A protein surface that mixes small hydrophobic side chains, exposed backbone and flexible positive charges poses a problem of desolvation: a partner must displace water from the nonpolar groups without stranding the polar ones. Such a site, built from helices, strands and loops, occurs on a cobalamin biosynthesis protein from Pseudonocardia, and the partner here is a helical minibinder of 81 residues. All structures and all verdicts on binding come from computation, not measurement.

Target sequence: MSGARFVVGLGCRRGVDAADVEAVVRALLEHHGVDRDTVQSYATLDARADEPGLRAVVGDALRTYSSRQLASVSVPNPSTRVSDAVGTPSVAEAAALYAAGELASPGSTVELIGEKLAGTGATAALARISATSAGTPSHG

Starting binder: PSLKDMSLDEAIEYLSKKYGVSEEEIVAILAFYVAEYLGLDDIKKKYEKRKDEIYEKYGVDSEEFEKEVEELADIVIKKYF

Predicted structure:
Amino acid sequence: MSGARFVVGLGCRRGVDAADVEAVVRALLEHHGVDRDTVQSYATLDARADEPGLRAVVGDALRTYSSRQLASVSVPNPSTRVSDAVGTPSVAEAAALYAAGELASPGSTVELIGEKLAGTGATAALARISATSAGTPSHG
Amino acid sequence: PSLKDMSLDEAIEYLSKKYGVSEEEIVAILAFYVAEYLGLDDIKKKYEKRKDEIYEKYGVDSEEFEKEVEELADIVIKKYF
Repeated sequence: MSGARFVVGLGCRRGVDAADVEAVVRALLEHHGVDRDTVQSYATLDARADEPGLRAVVGDALRTYSSRQLASVSVPNPSTRVSDAVGTPSVAEAAALYAAGELASPGSTVELIGEKLAGTGATAALARISATSAGTPSHG
Repeated sequence: PSLKDMSLDEAIEYLSKKYGVSEEEIVAILAFYVAEYLGLDDIKKKYEKRKDEIYEKYGVDSEEFEKEVEELADIVIKKYF
């Protein structure tokens, strides 16, 4: 019986090298003992949707979100004067959570696993979708 | 003193005192670099105007200031974004 599934959220700079994206994703998954086959999706900011280094690593499994969507997500990193000025939290953490929430079935739980991991030019965070006893929709 | 060894608030205060640029103005420049990094085009354009005004205000010594605030921006991006 398949248990948890995962989403990797990614923040990256413009022009990030694919090798740097691959390195941070690999390090994140190894750190948490997560099999890449259990990663259901990758997620990032819509402005990075066409970033070649990112697409080379994540291919068609990439979901993207606006800054407004990501700003609606509560993340563990504290706000700073700079994050307040920008109006966007950590992209990796927020995107992981937002995408996991969209992918989760009713009654499932979504949570960030550990701390985000920062590499060269890219940051990655891991969200887990835990299938629980399904909630029972009682609508006809 | 090395920016990487300071807290963010300490680094902003340090640069403010060193160059006579207000802390609010330094935060605005940092916001530009973060928005550029993240690809937040509307926010980038907003703070680019402010960055250009700040640099024009402070004149010839801006090249040294620009290098240090860009260094701080890289630190902020890595640590918080």

The change D9I replaces an aspartate in the binder's first helix that only grazes target Arg81. Predicted binding is about the same, so the starting binder remains the best design so far. Ile9 finds no lasting contact, which suggests that a hydrophobic group has little to cover here.

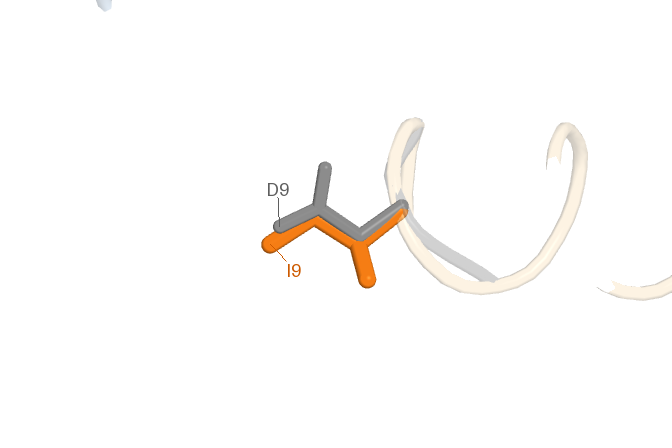
D9I, with the old binder laid onto the new pose, the old side chain gray and the new one orange; target residues, blue in close-ups, are too distant to appear. These views use one predicted model apiece and draw its polar contacts as dashes; the text goes by what most predictions agree on, which may be fewer bonds.

The mutant L30K+A31G alters the second helix, where Leu30 rests against target Val82 and Ala31 lightly touches target Val82, Ala85 and Val86. It is predicted to bind far more weakly, and no reliable pose emerges. Burying a lysine charge against valine could be costly, as could loosening the helix with glycine, but the two effects cannot be separated.

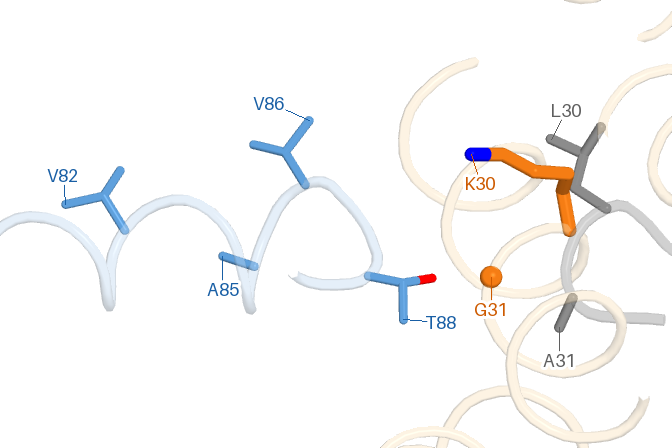
L30K+A31G beside target Val82, Ala85, Val86 and Thr88.

At the binder's C-terminus, F81S removes a ring that lies against target Val82 and Ser83. The change is computed to be unfavorable. The binder can no longer be placed with confidence, though a plausible cause is that small, polar serine cannot replace the ring's nonpolar surface.

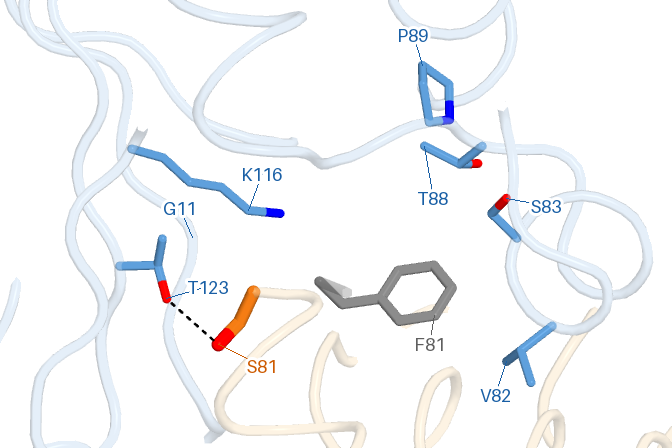
F81S with nearby target residues, including Val82, Ser83, Pro89 and Lys116.

K78R exchanges one positive side chain for another in the fourth helix, where Lys78 just reaches target Ala118. The prediction is essentially unchanged, and lysine stays. Arg78 settles against Ala118 and hydrogen-bonds to the target backbone at Ala118 and Gly119, but these bonds may merely replace ones made to water.

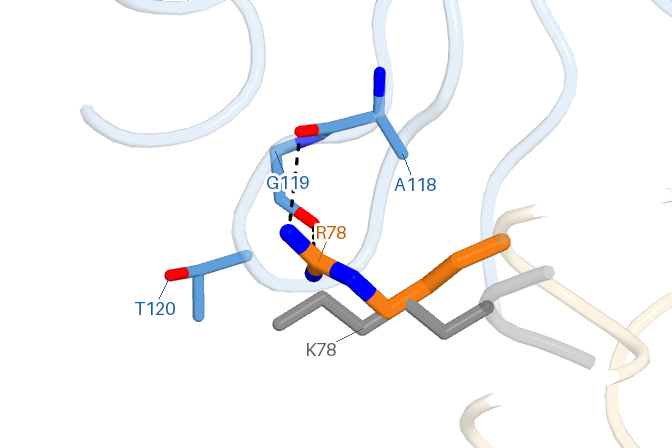
K78R next to target Ala118, Gly119 and Thr120.

V27I adds one carbon to a second-helix residue in contact with target Arg81 and Val82. The mutant comes out level in the prediction and is not retained. Isoleucine touches the same two residues, so the position appears to accept either branched side chain.

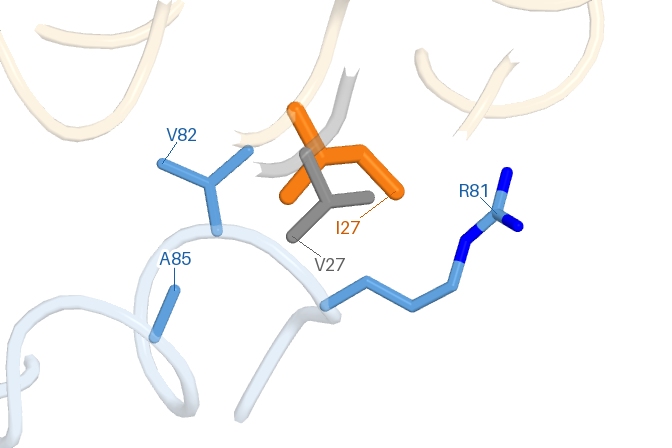
V27I facing target Arg81, Val82 and Ala85.

D9S puts a small, neutral side chain in place of the aspartate that skims target Arg81. No real effect on affinity is expected, and Asp9 stays. Ser9 has no persistent partner, and binder Leu8 loses its contact with target Thr80. Since isoleucine and serine both serve about as well as aspartate, the charge here seems dispensable.

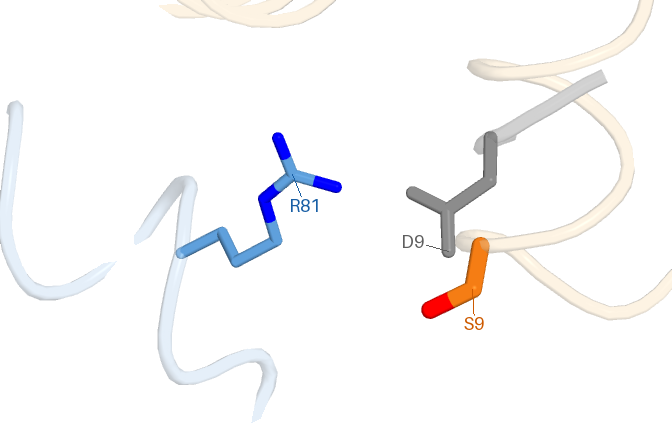
D9S near target Arg81.

L8F introduces an aromatic ring where Leu8 of the first helix leans on target Thr80. This is neither a better nor a poorer predicted binder, and it is set aside. Phe8 lies against target Arg81 and Val82 instead, while binder Phe81 picks up target Val86. One arrangement of packing has apparently been traded for another of similar worth.

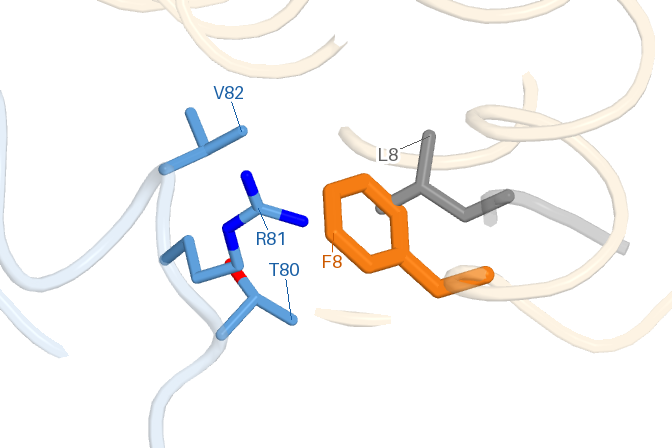
L8F alongside target Thr80, Arg81 and Val82.

L8R+V27I changes both the leucine on target Thr80 and the valine on target Arg81 and Val82. The pair is expected to reduce affinity, and the resulting pose is uncertain. Because V27I alone is neutral, suspicion falls on Arg8, whose charge may be ill suited to a position that accepts leucine or phenylalanine.

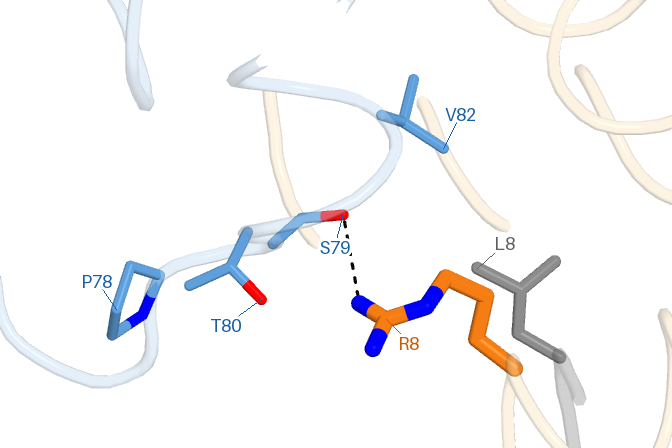
The L8R change with target Pro78, Ser79, Thr80 and Val82.

A31Q lengthens the small binder side chain that brushes target Val82, Ala85 and Val86. The mutant comes out far behind in the prediction. There is no trustworthy pose to inspect, but glutamine probably lacks room against the target helix and would bring an amide into nonpolar surroundings. A light contact need not mean spare space.

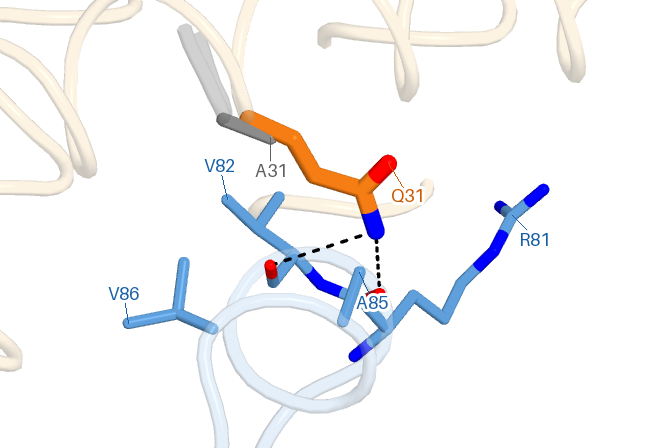
A31Q opposite target Arg81, Val82, Ala85 and Val86.

P1Q replaces the binder's N-terminal proline, which has no stable contact with the target. The change is computed to be neutral and is not kept. Gln1 is equally unengaged. Elsewhere, binder Tyr37 loses its hydrogen bond to the backbone of target Arg13, at no evident cost.

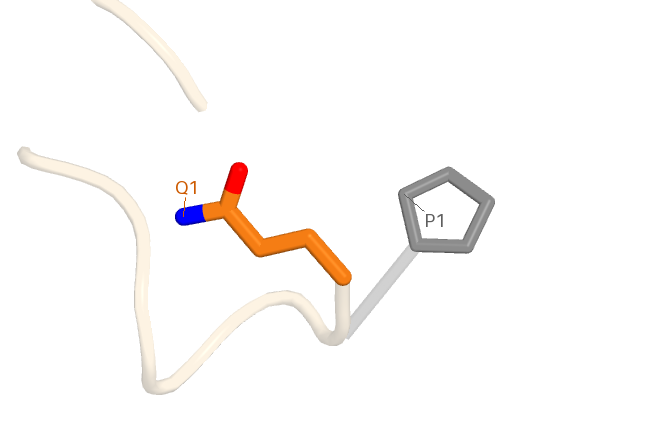
P1Q, with the old binder laid onto the new pose and no target residue near enough to draw.

In E36N+F81W, the outgoing glutamate is in marginal contact with target Arg14 and Arg48, and the outgoing phenylalanine sits on target Val82 and Ser83. The result is a poorer predicted binder, without a dependable pose. Losing a negative charge near two arginines may weaken attraction, or tryptophan may be too bulky; neither change is tested alone.

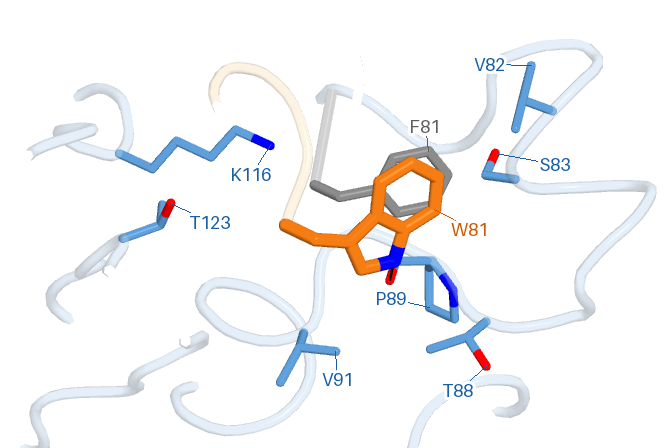
The F81W change among target residues including Val82, Ser83, Val91 and Lys116.

D41E extends an acidic side chain of the third helix that scarcely reaches target Arg14. Predicted affinity holds about steady, leaving the starting binder as the best design so far. Despite its longer reach, Glu41 forms no lasting contact, perhaps because both charges are well solvated apart.

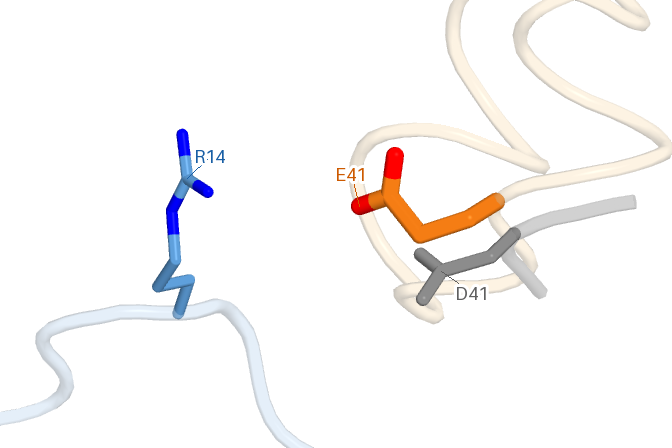
D41E near target Arg14.

Y37W+L38E changes two neighbors in the second helix. Tyr37 lies against target Cys12 and Arg13, hydrogen-bonds to the backbone of Arg13 and Gly121, and uses its own backbone to bond to target Arg48; Leu38 touches target Val91. The mutant is predicted to bind more tightly and becomes the best design so far. Trp37 gives up the tyrosine's hydrogen bonds but spreads over target Gly11, Cys12, Arg13, Gly121 and Thr123, while Glu38 stays against Val91. The backbones of binder Ile77 and Lys78 also gain hydrogen bonds to target Lys116, and Lys78 meets target Ala118. A broad indole plausibly suits the surface left open by glycines, although the credit belongs to the pair.

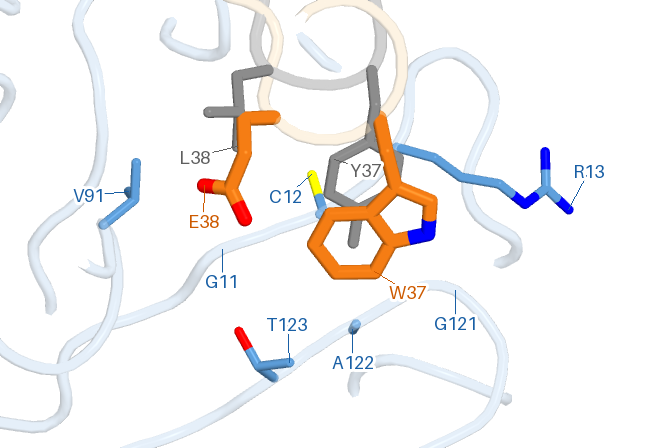
Y37W+L38E with target residues including Gly11, Cys12, Arg13, Val91 and Gly121.

On this new background, A73S adds a hydroxyl to a fourth-helix alanine that has no regular target partner. The change is expected to enhance affinity and is carried forward. Ser73 makes no steady contact either, but binder Glu38 now hydrogen-bonds to the backbone of target Val91. A small shift in how the helices sit could be responsible; the contacts do not show how.

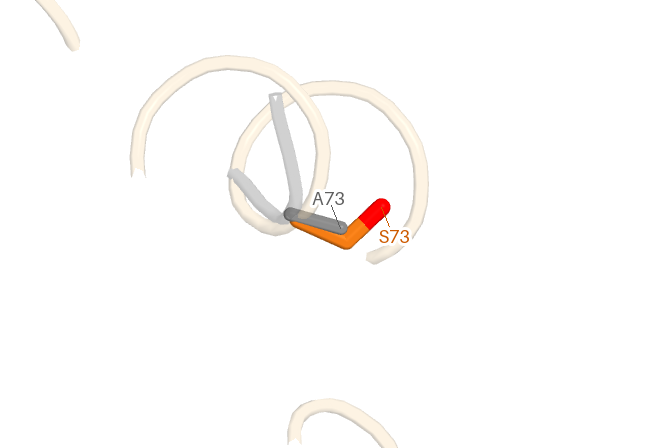
A73S, with no target residue close enough to draw.

W37Y+E38L restores the original pair while keeping Ser73. Beforehand, Trp37 covers target Gly11, Cys12, Arg13, Gly121 and Ala122 and bonds through its backbone to target Arg48, and Glu38 both touches target Val91 and bonds to its backbone. The reversal is computed to be strongly unfavorable, so Trp37 and Glu38 stay. Tyr37 covers only Cys12 and Arg13, and Leu38 touches Val91 without the hydrogen bond. Binder Leu40, Lys78 and Phe81 lose contacts with target Thr88, Lys116 and Val86, respectively. New backbone bonds, from Leu38 to target Arg48 and from binder Lys79 to Lys116, evidently do not compensate. The wider ring and the carboxylate may both matter, but their shares remain unresolved.

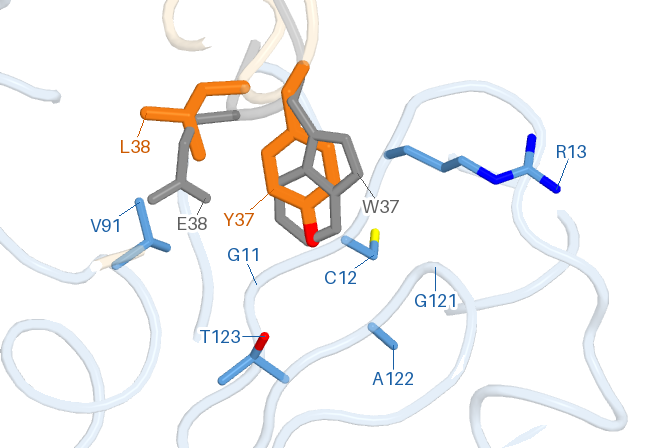
W37Y+E38L with target residues including Cys12, Arg13, Val91, Gly121 and Ala122.

Y80K replaces a tyrosine in the binder's tail that rests on target Thr80. The mutant comes out ahead in the prediction, and the change is kept. Lys80 has no consistent target contact, binder Val76 leaves target Val82, and the backbones of binder Lys78 and Phe81 lose hydrogen bonds to target Lys116 and Ser90, respectively. These losses do not explain the gain.

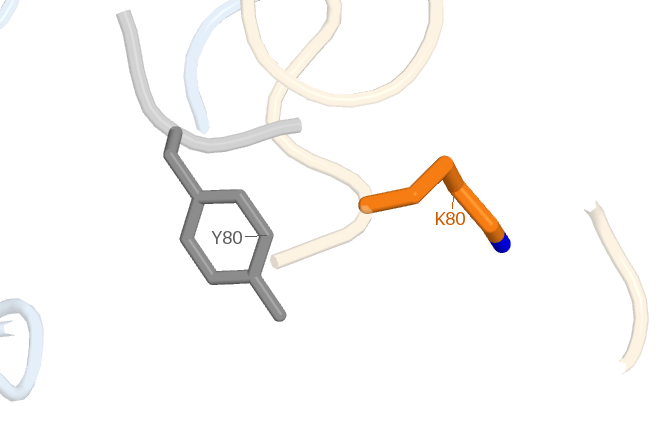
Y80K, with the old binder laid onto the new pose and no target residue within drawing range.

The best design overall is Y37W+L38E+A73S+Y80K. It is predicted to bind far more tightly than the starting binder, and its interface is modelled with confidence.

Final binder: PSLKDMSLDEAIEYLSKKYGVSEEEIVAILAFYVAEWEGLDDIKKKYEKRKDEIYEKYGVDSEEFEKEVEELSDIVIKKKF

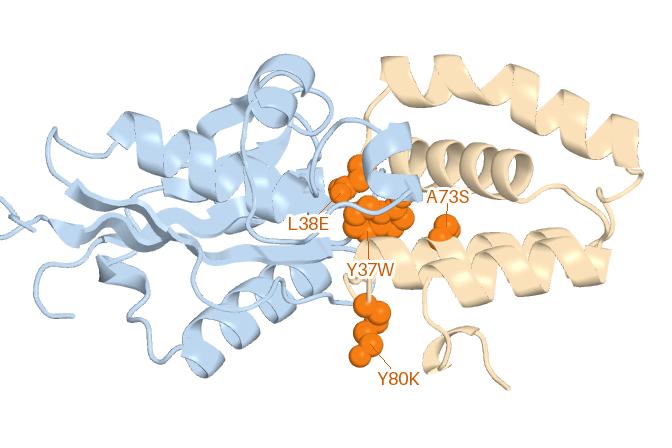
The whole final complex, with the target pale blue, the binder pale orange and the side chains that differ from the start as orange spheres.

The predictions favor a binder that covers two parts of this target. Against the target helix bearing Val82, Ala85 and Val86, the modelled interface is mostly nonpolar, carried by binder Leu8, Leu30, Ala31, Val34 and Ile43, with Tyr47 bonding to the backbone of Ala85. Target Arg81 meets binder Val27 and forms salt bridges with Glu23 and Asp9, though the latter appears replaceable in the starting binder. Over the target's glycine-rich patch and Val91, the favored combination is a broad aromatic ring at binder position 37 and a glutamate at 38 that can accept a backbone hydrogen bond. Serine at 73 and lysine at 80 are also preferred, without steady contacts of their own.

The predictions further favor keeping binder position 31 as small as alanine, positions 8 and 27 hydrophobic, and phenylalanine rather than serine at 81, even though that ring is not among the final contacts. They disfavor glutamine at 31 and, probably, arginine at 8, while L30K+A31G and E36N+F81W are combinations to avoid. The changes tried at peripheral positions 1, 9, 41 and 78 offer no clear predicted benefit, even when they add hydrogen bonds.